# Side-chain choices in a minibinder against a Tsukamurella PE protein

The target is a PE domain-containing protein from Tsukamurella.

Target sequence: MSDSRLSMAPQEVRDVARGIERIVEDLRGAQERFAAHAEPAATGRDEVSTAVARTTSEIGVAQRALGETAVTDLRVLGEALTRHADTVQRQDSDLADTVRLEI

Starting binder: MNFVQRELLNTVENLLKRLGKLQIEKSDDKEAKEAYKKALKAVEKAKKDPKYIKEAAEELLKLPNKPKFGFINFIFKKLAKLLKMIANL

The predicted pose of the binder on its target:
């Protein structure tokens, strides 16, 4: 399938990029909240209290990896979309070094 | 399919594979594994035909809502929101 559109309207692309930025902010906030619950100190000396603390710490490590992966990839996407909108908006791209998309 | 739809779908597919490897594929939860596989297949289908982008978003929302999957489910919900945003463009 040929994608003949060079782009959506610049404002539509920027709206998506802004939505991505808000999602990144939400993920960072959620990651902080989940991290705060994932590292409680063991409060007792019994095996149950110690096992709960260990399991909670392992969940925190996994959630950090999930968050870093998602934030990194989404930031890269948002930056690419912003640059794409800038390119379309300038409209001198066909004669400059801008990469042509097939129509 | 426009540039935004293509780039978002590639990113979502990549994220699903990486996030699934981190948490879902290791679990013994058959329901979560099945929902994850269906969501990944739906995204792959949408990459071939953008009229299925909305279906892909709906499959992302079917991950079981259990505490152990709370954060990954939160991520999936945000990805579904993005897919719905571009499906209506």
């Amino acid at each position: 399938m040929s994608d003949s559109r060079l782009s959506m309207a610049p404002q539509e692309v920027r709206d998506v990029a802004r939505g991505i930025e808000r999602i990144v902010e939400d993920l960072r906030g959620a990651q902080e909240r989940f991290a705060a619950h994932a590292e409680p100190a063991a409060t007792g000396r019994d095996e149950v209290s110690t096992a709960v603390a260990r399991t909670t710490s392992e969940i925190g490590v996994a959630q950090r990896a999930l968050g870093e992966t998602a934030v990194t990839d989404l930031r890269v996407l948002g930056e690419a979309l912003t640059r794409h909108a800038d390119t379309v908006q300038r409209q001198d791209s066909d004669l400059a070094d801008t990469v042509r998309l097939e129509i | 399919m426009n540039f935004v739809q293509r780039e978002l779908l590639n990113t979502v597919e990549n994220l699903l594979k990486r996030l699934g490897k981190l948490q879902i594929e290791k679990s013994d939860d058959k329901e979560a594994k099945e929902a994850y596989k269906k969501a990944l297949k739906a995204v792959e289908k949408a990459k071939k035909d953008p009229k299925y982008i909305k279906e892909a978003a709906e499959e992302l929302l079917k991950l079981p809502n259990k505490p152990k999957f709370g954060f990954i489910n939160f991520i999936f919900k945000k990805l579904a929101k993005l897919l719905k945003m571009i499906a209506n463009l």

Every structure and outcome here comes from computation, with no assay behind it.

## Helix 1 and the N-terminus

Swapped into the starting binder, Arg6Glu and Glu7Trp are predicted to impair binding severely. Binder Arg6 has no consistent partner and Glu7 only grazes target Leu77, yet the mutant cannot be placed reliably on the target. Those sparse contacts don't explain the loss. The starting design remains the incumbent, the best so far and the basis of each new mutant.

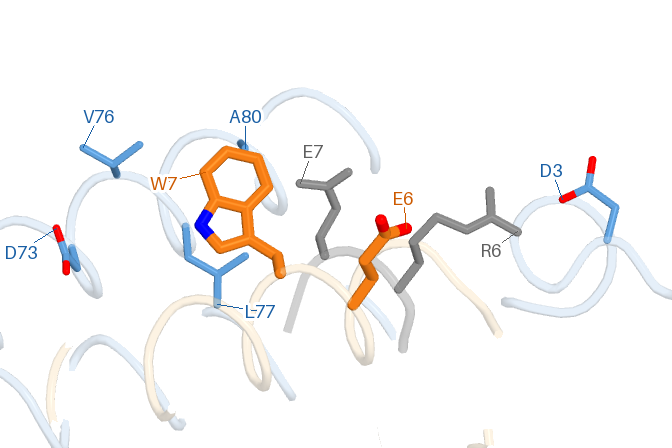
Arg6Glu and Glu7Trp near target Asp73, Val76 and Leu77, with old side chains gray, new ones orange and target residues blue. Dashes in these pictures mark polar contacts in a single prediction; some don't hold up in repeat predictions, and the text doesn't count them.

Asn2Tyr with Phe3Asn gets flagged as a possible no-op for predicted affinity. Binder Tyr2 takes over the patch on target Leu81 and His84 that Phe3 covered, while Asn3 meets target Leu6. One aromatic ring seems to stand in for another, and the incumbent stays.

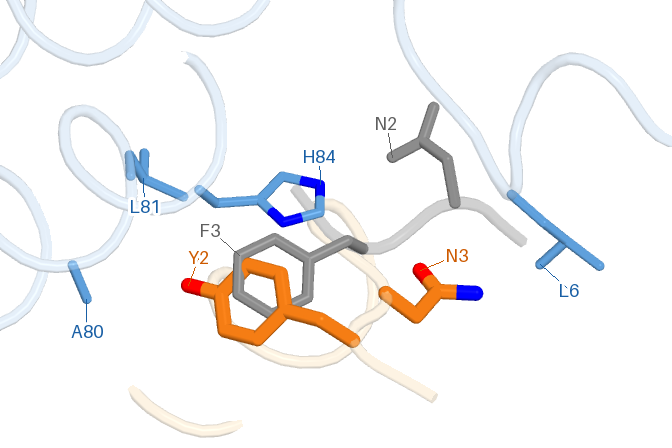
Asn2Tyr and Phe3Asn by target Leu6, Leu81 and His84, with the old binder laid onto the new pose.

After Arg18Lys and Leu19Ile, the binder is expected to bind tighter. Its Lys18 keeps the salt bridge to target Asp73 and the contact with Thr69. Binder Ile19 leaves target Thr69 but stays on Leu66, which binder Gln23 now also reaches. A better fit around that leucine is plausible, though neither substitution can be credited alone. Both carry forward.

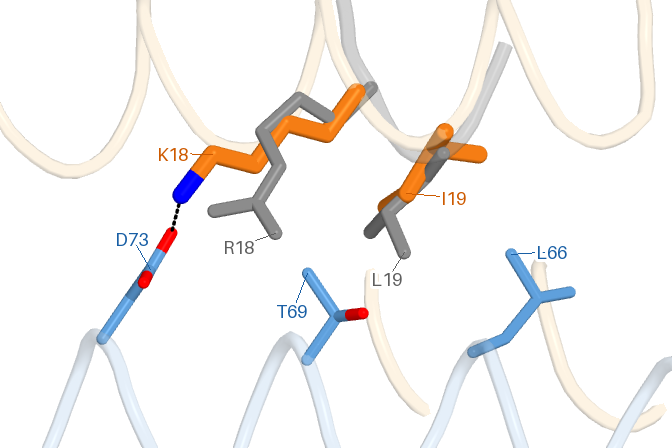
Arg18Lys and Leu19Ile beside target Leu66, Thr69 and Asp73.

## The hydrophobic faces and the loop before helix 4

Where Phe71Pro and Phe74Ile are made, modelled affinity slips. Binder Pro71 still meets target Ala30, Gln31 and Phe34, but lacks the phenyl ring's reach to Gln63, Leu66 and Gly67. Binder Ile74 keeps target Asp26 and gives up Leu27 and Ala30. Reduced coverage probably explains the drop, and neither substitution is kept.

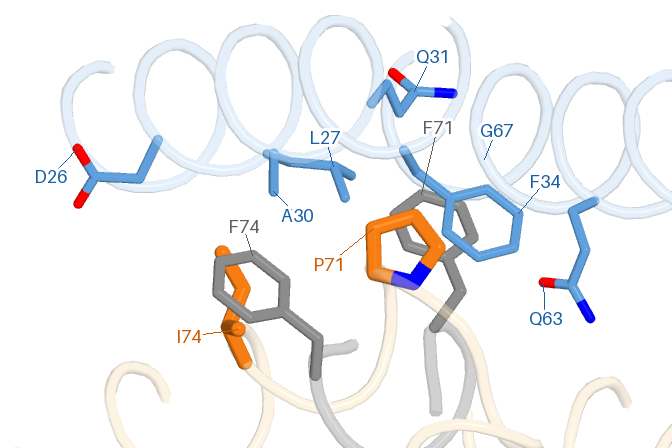
Phe71Pro and Phe74Ile against target Asp26, Leu27, Ala30, Phe34 and Gln63.

Compared with the incumbent, Val4Leu plus Leu15Asn is predicted to reduce affinity sharply. Binder Val4 normally nestles among target Met8, Val13, Val16 and Leu81, and binder Leu15 lies across target Thr69, Ala70, Asp73 and Leu74. The mutant has no trustworthy bound model and is dropped. Crowding around position 4 is one possible cause, but the pair doesn't separate the two effects.

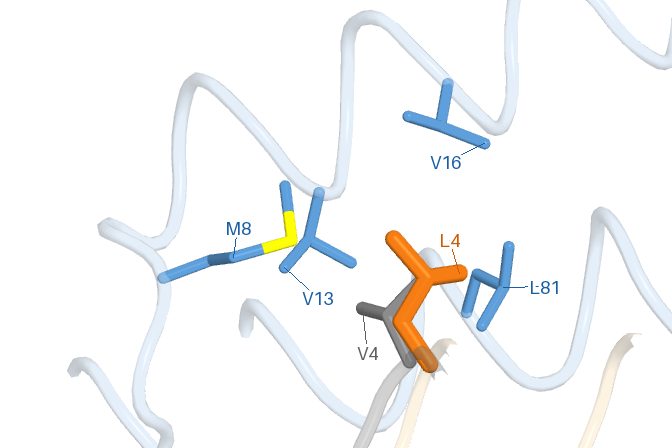
Val4Leu among target Met8, Val13, Val16 and Leu81.

What Lys68Pro and Asn73His do, basically, is boost predicted binding. Binder position 68 only brushes target Gln63 before and after, and position 73 has no regular partner, so contacts don't account for the gain. Proline might stiffen the loop leading into helix 4. This mutant becomes the incumbent.

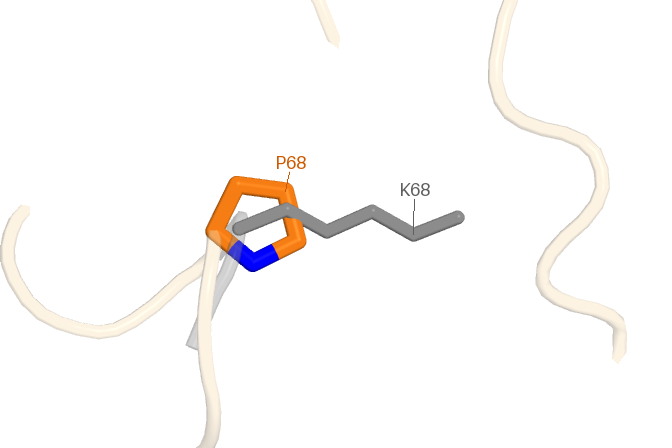
Lys68Pro, with no target residue close enough to draw.

## Around target Asp73, Leu66 and Asp26

Put into the incumbent, Phe3Val and Thr11Glu greatly weaken computed binding. The smaller binder Val3 holds target His84 but loses Leu81, while binder Glu11 brings a negative charge next to target Asp73. Lost packing and repulsion could both contribute, and the pair is discarded.

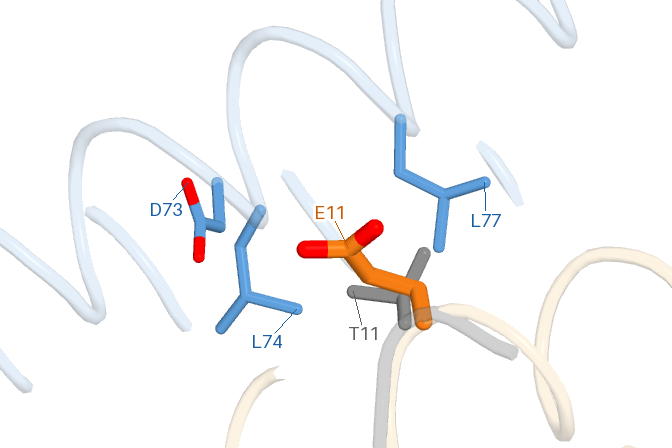
Thr11Glu beside target Asp73, Leu74 and Leu77.

The prediction flags Leu8Ala with Ile19Phe as a possible affinity gain. Binder Ala8 mostly withdraws from target Leu77, but the ring of binder Phe19 spans target Leu66, Thr69 and Ala70, where isoleucine reached only Leu66. Binder Leu15 also picks up target Leu74. Trimming one side chain while enlarging another may let helix 1 settle better. Both join the incumbent.

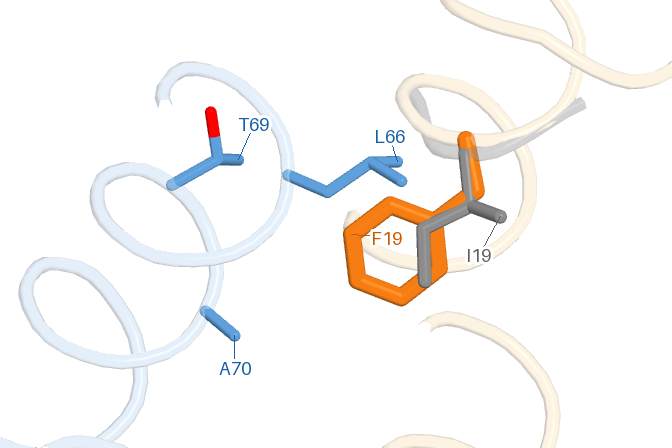
Ile19Phe against target Leu66, Thr69 and Ala70.

After Lys18Ile and Lys78Tyr, the binder is expected to bind far more loosely. Its Ile18 loses the salt bridge to target Asp73 and hardly reaches the surface. Its Tyr78 still lies on target Ile23, Asp26 and Leu27 but cannot form an ion pair with Asp26. Removing both bridges at once is the likely cost, so the lysines stay.

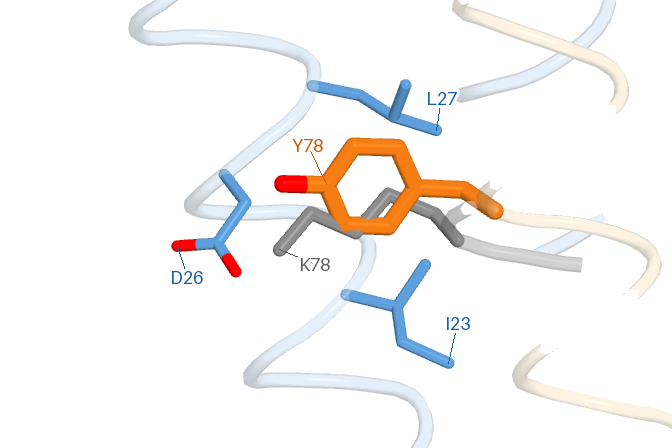
Lys78Tyr beside target Ile23, Asp26 and Leu27.

With Phe19Ile and Leu22Met in place, predicted affinity is preserved. Binder Met22 covers target Ala65 and Leu66 as leucine did, while binder Ile19 gives up target Thr69 and Ala70. That cautions against crediting the earlier gain to Phe19 alone. The incumbent is unchanged.

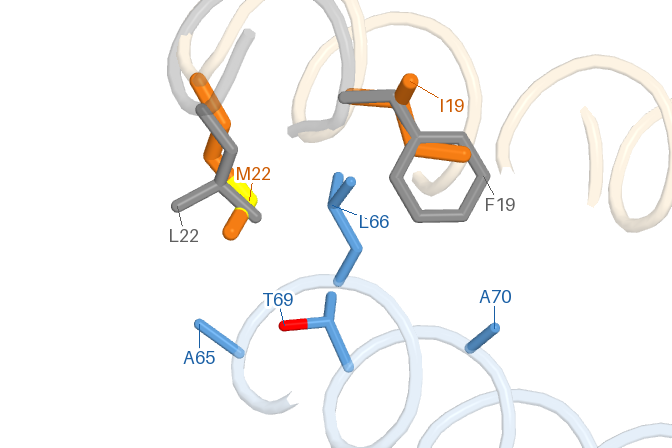
Phe19Ile and Leu22Met along target Ala65, Leu66, Thr69 and Ala70.

Phe74Trp with Lys78Leu is predicted to roughly match the incumbent's affinity and is not adopted. Binder Trp74 retains target Asp26, Leu27 and Ala30, and binder Leu78 keeps the lysine's packing without its salt bridge. The bridge to target Asp26 therefore looks dispensable here, which points to position 18, the tyrosine or the combination as the trouble in Lys18Ile with Lys78Tyr.

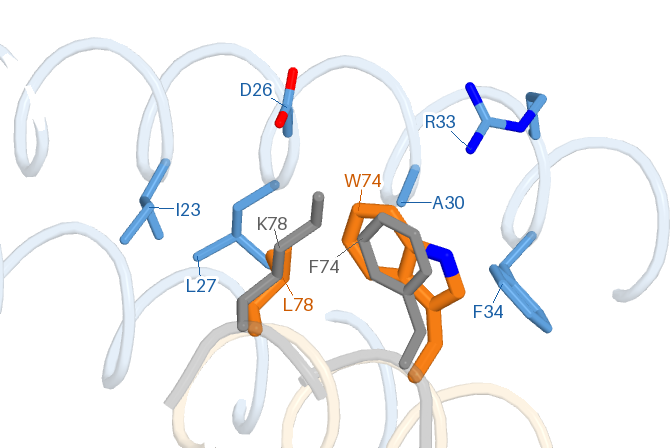
Phe74Trp and Lys78Leu over target Ile23, Asp26, Leu27 and Ala30.

Leu15Asp and Met85Glu basically leave modelled binding as it was. Binder Asp15 keeps only target Asp73, a like charge, and binder Glu85 leaves target Val16 and just skims Gly19. The contacts would suggest a loss and don't explain this tolerance. Neither substitution is kept, but the result shifts suspicion toward Val4Leu in the earlier pairing with Leu15Asn.

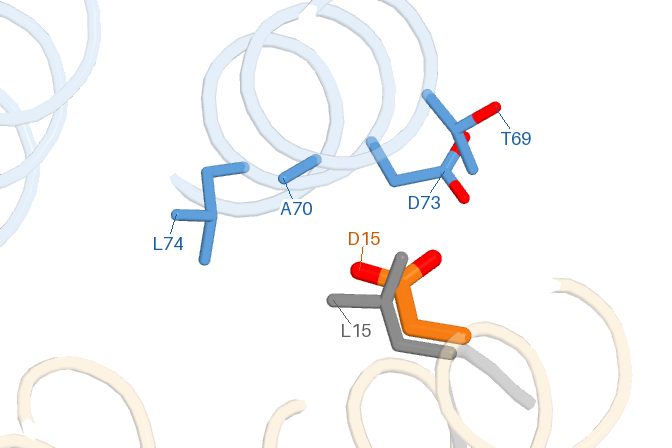
Leu15Asp near target Thr69, Ala70, Asp73 and Leu74.

## Along helix 4 and at the ends of helix 1

Swapped into the incumbent, Phe74Tyr and Lys81Met do not appreciably alter computed binding. Binder Tyr74 stays on target Leu27 and Ala30 but leaves Asp26, and binder Met81 loses the lysine's contact with target Ile23. Position 74 appears to accept various aromatic rings. The incumbent stands.

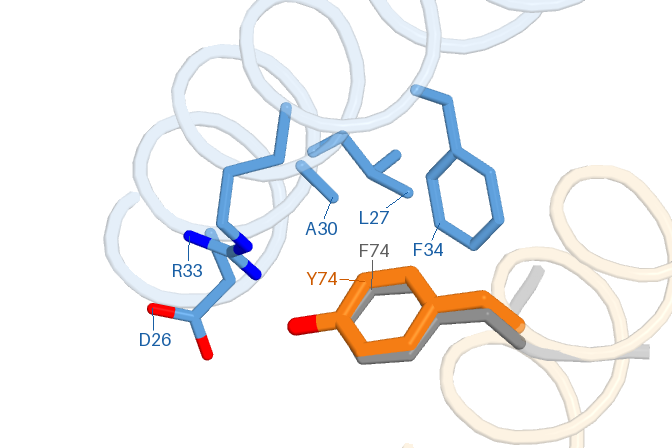
Phe74Tyr near target Asp26, Leu27 and Ala30.

Leu22Gln with Leu82Glu is flagged for a possible loss of predicted affinity. Binder Gln22 largely gives up the leucine's hold on target Ala65 and Leu66, while binder Glu82 sets a carboxylate against target Gly19 and Ile20. Polar groups probably suit these nonpolar patches poorly, and both leucines remain.

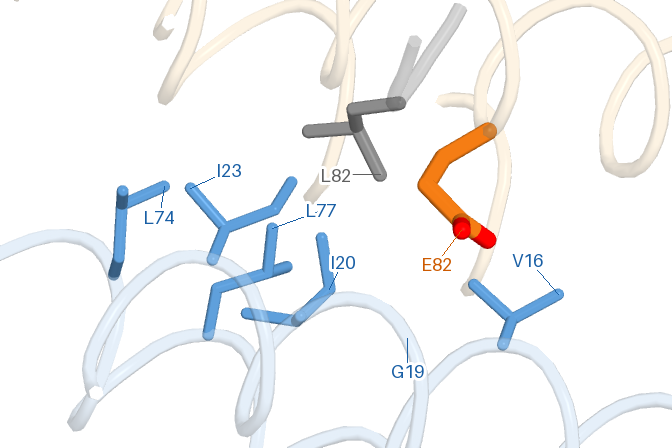
Leu82Glu near target Gly19, Ile20 and Ile23.

After Gly70Ala and Phe71Met, the binder is expected to bind as before. Its Met71 keeps target Gln31, Phe34 and Gln63 but sheds Ala30, Leu66 and Gly67, while its Ala70 now rests on Phe34. The added methyl may offset some of the missing ring. Neither substitution carries forward.

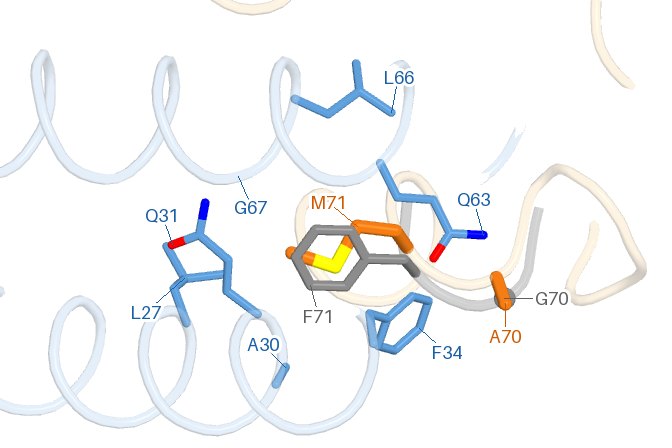
Gly70Ala and Phe71Met around target Gln31, Phe34, Gln63 and Leu66.

Where Gln23Tyr and Leu82Met are made, computed affinity holds steady. Binder Tyr23 only glances off target Ile59. Binder Met82 keeps target Ile20 and extends to Leu74 and Leu77, though binder Val4 and Leu15 lose some packing. These shifts may cancel out, and the incumbent stays.

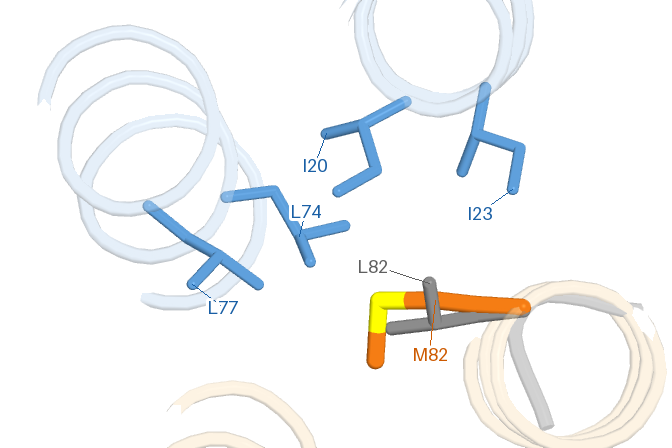
Leu82Met among target Ile20, Ile23, Leu74 and Leu77.

Against the incumbent, Val4Arg plus Leu82Glu is predicted to cut affinity drastically. No credible bound arrangement emerges, and the mutant is rejected. Both substitutions put charge where the binder met hydrophobic target residues: Met8, Val13, Val16 and Leu81 for position 4, and Ile20 for position 82. The earlier Leu82Glu mutant suffered less, so the bulky arginine probably adds harm.

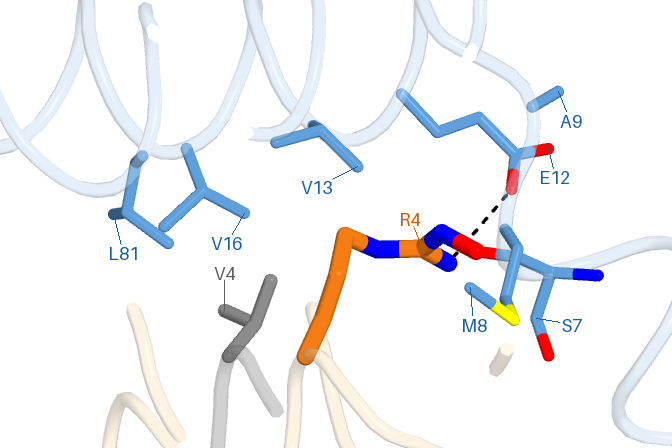
Val4Arg near target Met8, Val13, Val16 and Leu81.

What Ile75Gly and Leu82Phe do is greatly reduce predicted binding. Binder Gly75 has no side chain to fill the space isoleucine occupied between target Leu27 and Leu66, and glycine may also loosen helix 4. Binder Phe82 adds target Val16 and Ile23, but binder Leu15 and Phe19 lose contacts. A cavity, an oversized ring or both could be responsible, and the pair is dropped.

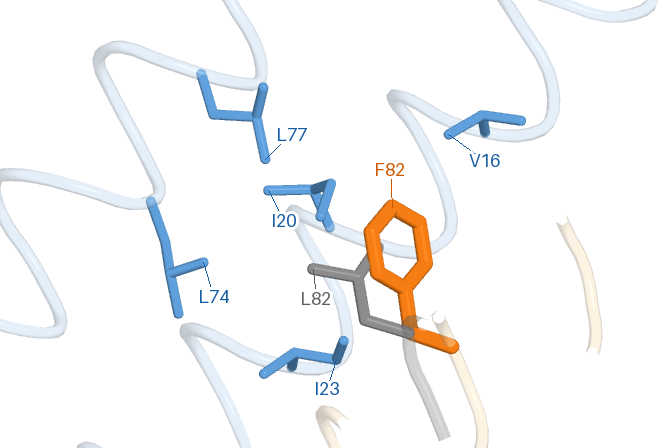
Leu82Phe among target Val16, Ile20, Ile23, Leu74 and Leu77.

## The whole interface

The best design overall is the mutant that introduced Leu8Ala and Ile19Phe. Relative to the start it carries Leu8Ala, Arg18Lys, Leu19Phe, Lys68Pro and Asn73His, and it is predicted to bind far better, with a confidently modelled interface.

Final binder: MNFVQREALNTVENLLKKFGKLQIEKSDDKEAKEAYKKALKAVEKAKKDPKYIKEAAEELLKLPNKPPFGFIHFIFKKLAKLLKMIANL

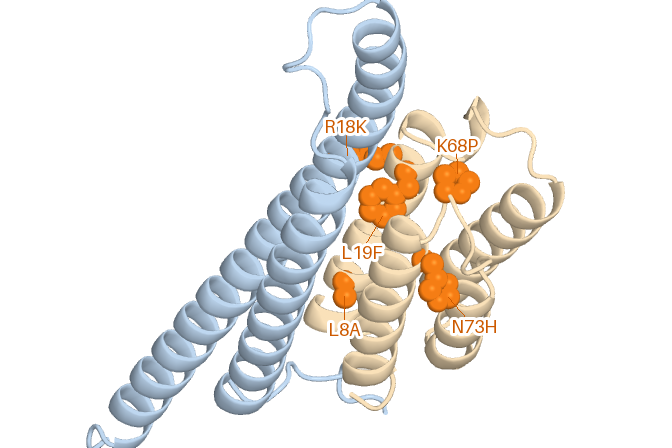
The final complex, with the target pale blue, the binder pale orange and side chains that differ from the start as orange spheres.

The predictions favor a hydrophobic face built from binder helices 1 and 4, although paired substitutions make each position's role an inference. On helix 1, that means a compact Val4 by target Val13 and Val16, a nearby aromatic ring for target Leu81 and His84, and nonpolar residues at 19 and 22 over target Leu66. A positive charge at binder position 18 complements target Asp73.

On helix 4, they favor a long nonpolar side chain at 71 spanning target Phe34 and Gln63, an aromatic at 74, isoleucine at 75, and leucine or methionine at 82 against target Ile20. Binder Pro68 and His73 are favored as a pair despite having little contact, while positions 15, 78, 81 and 85 show some latitude.

The predictions argue against extra bulk at binder position 4, acidic residues at 11 or 82, proline at 71, glycine at 75, combining Glu6 with Trp7, and removing both salt bridges together.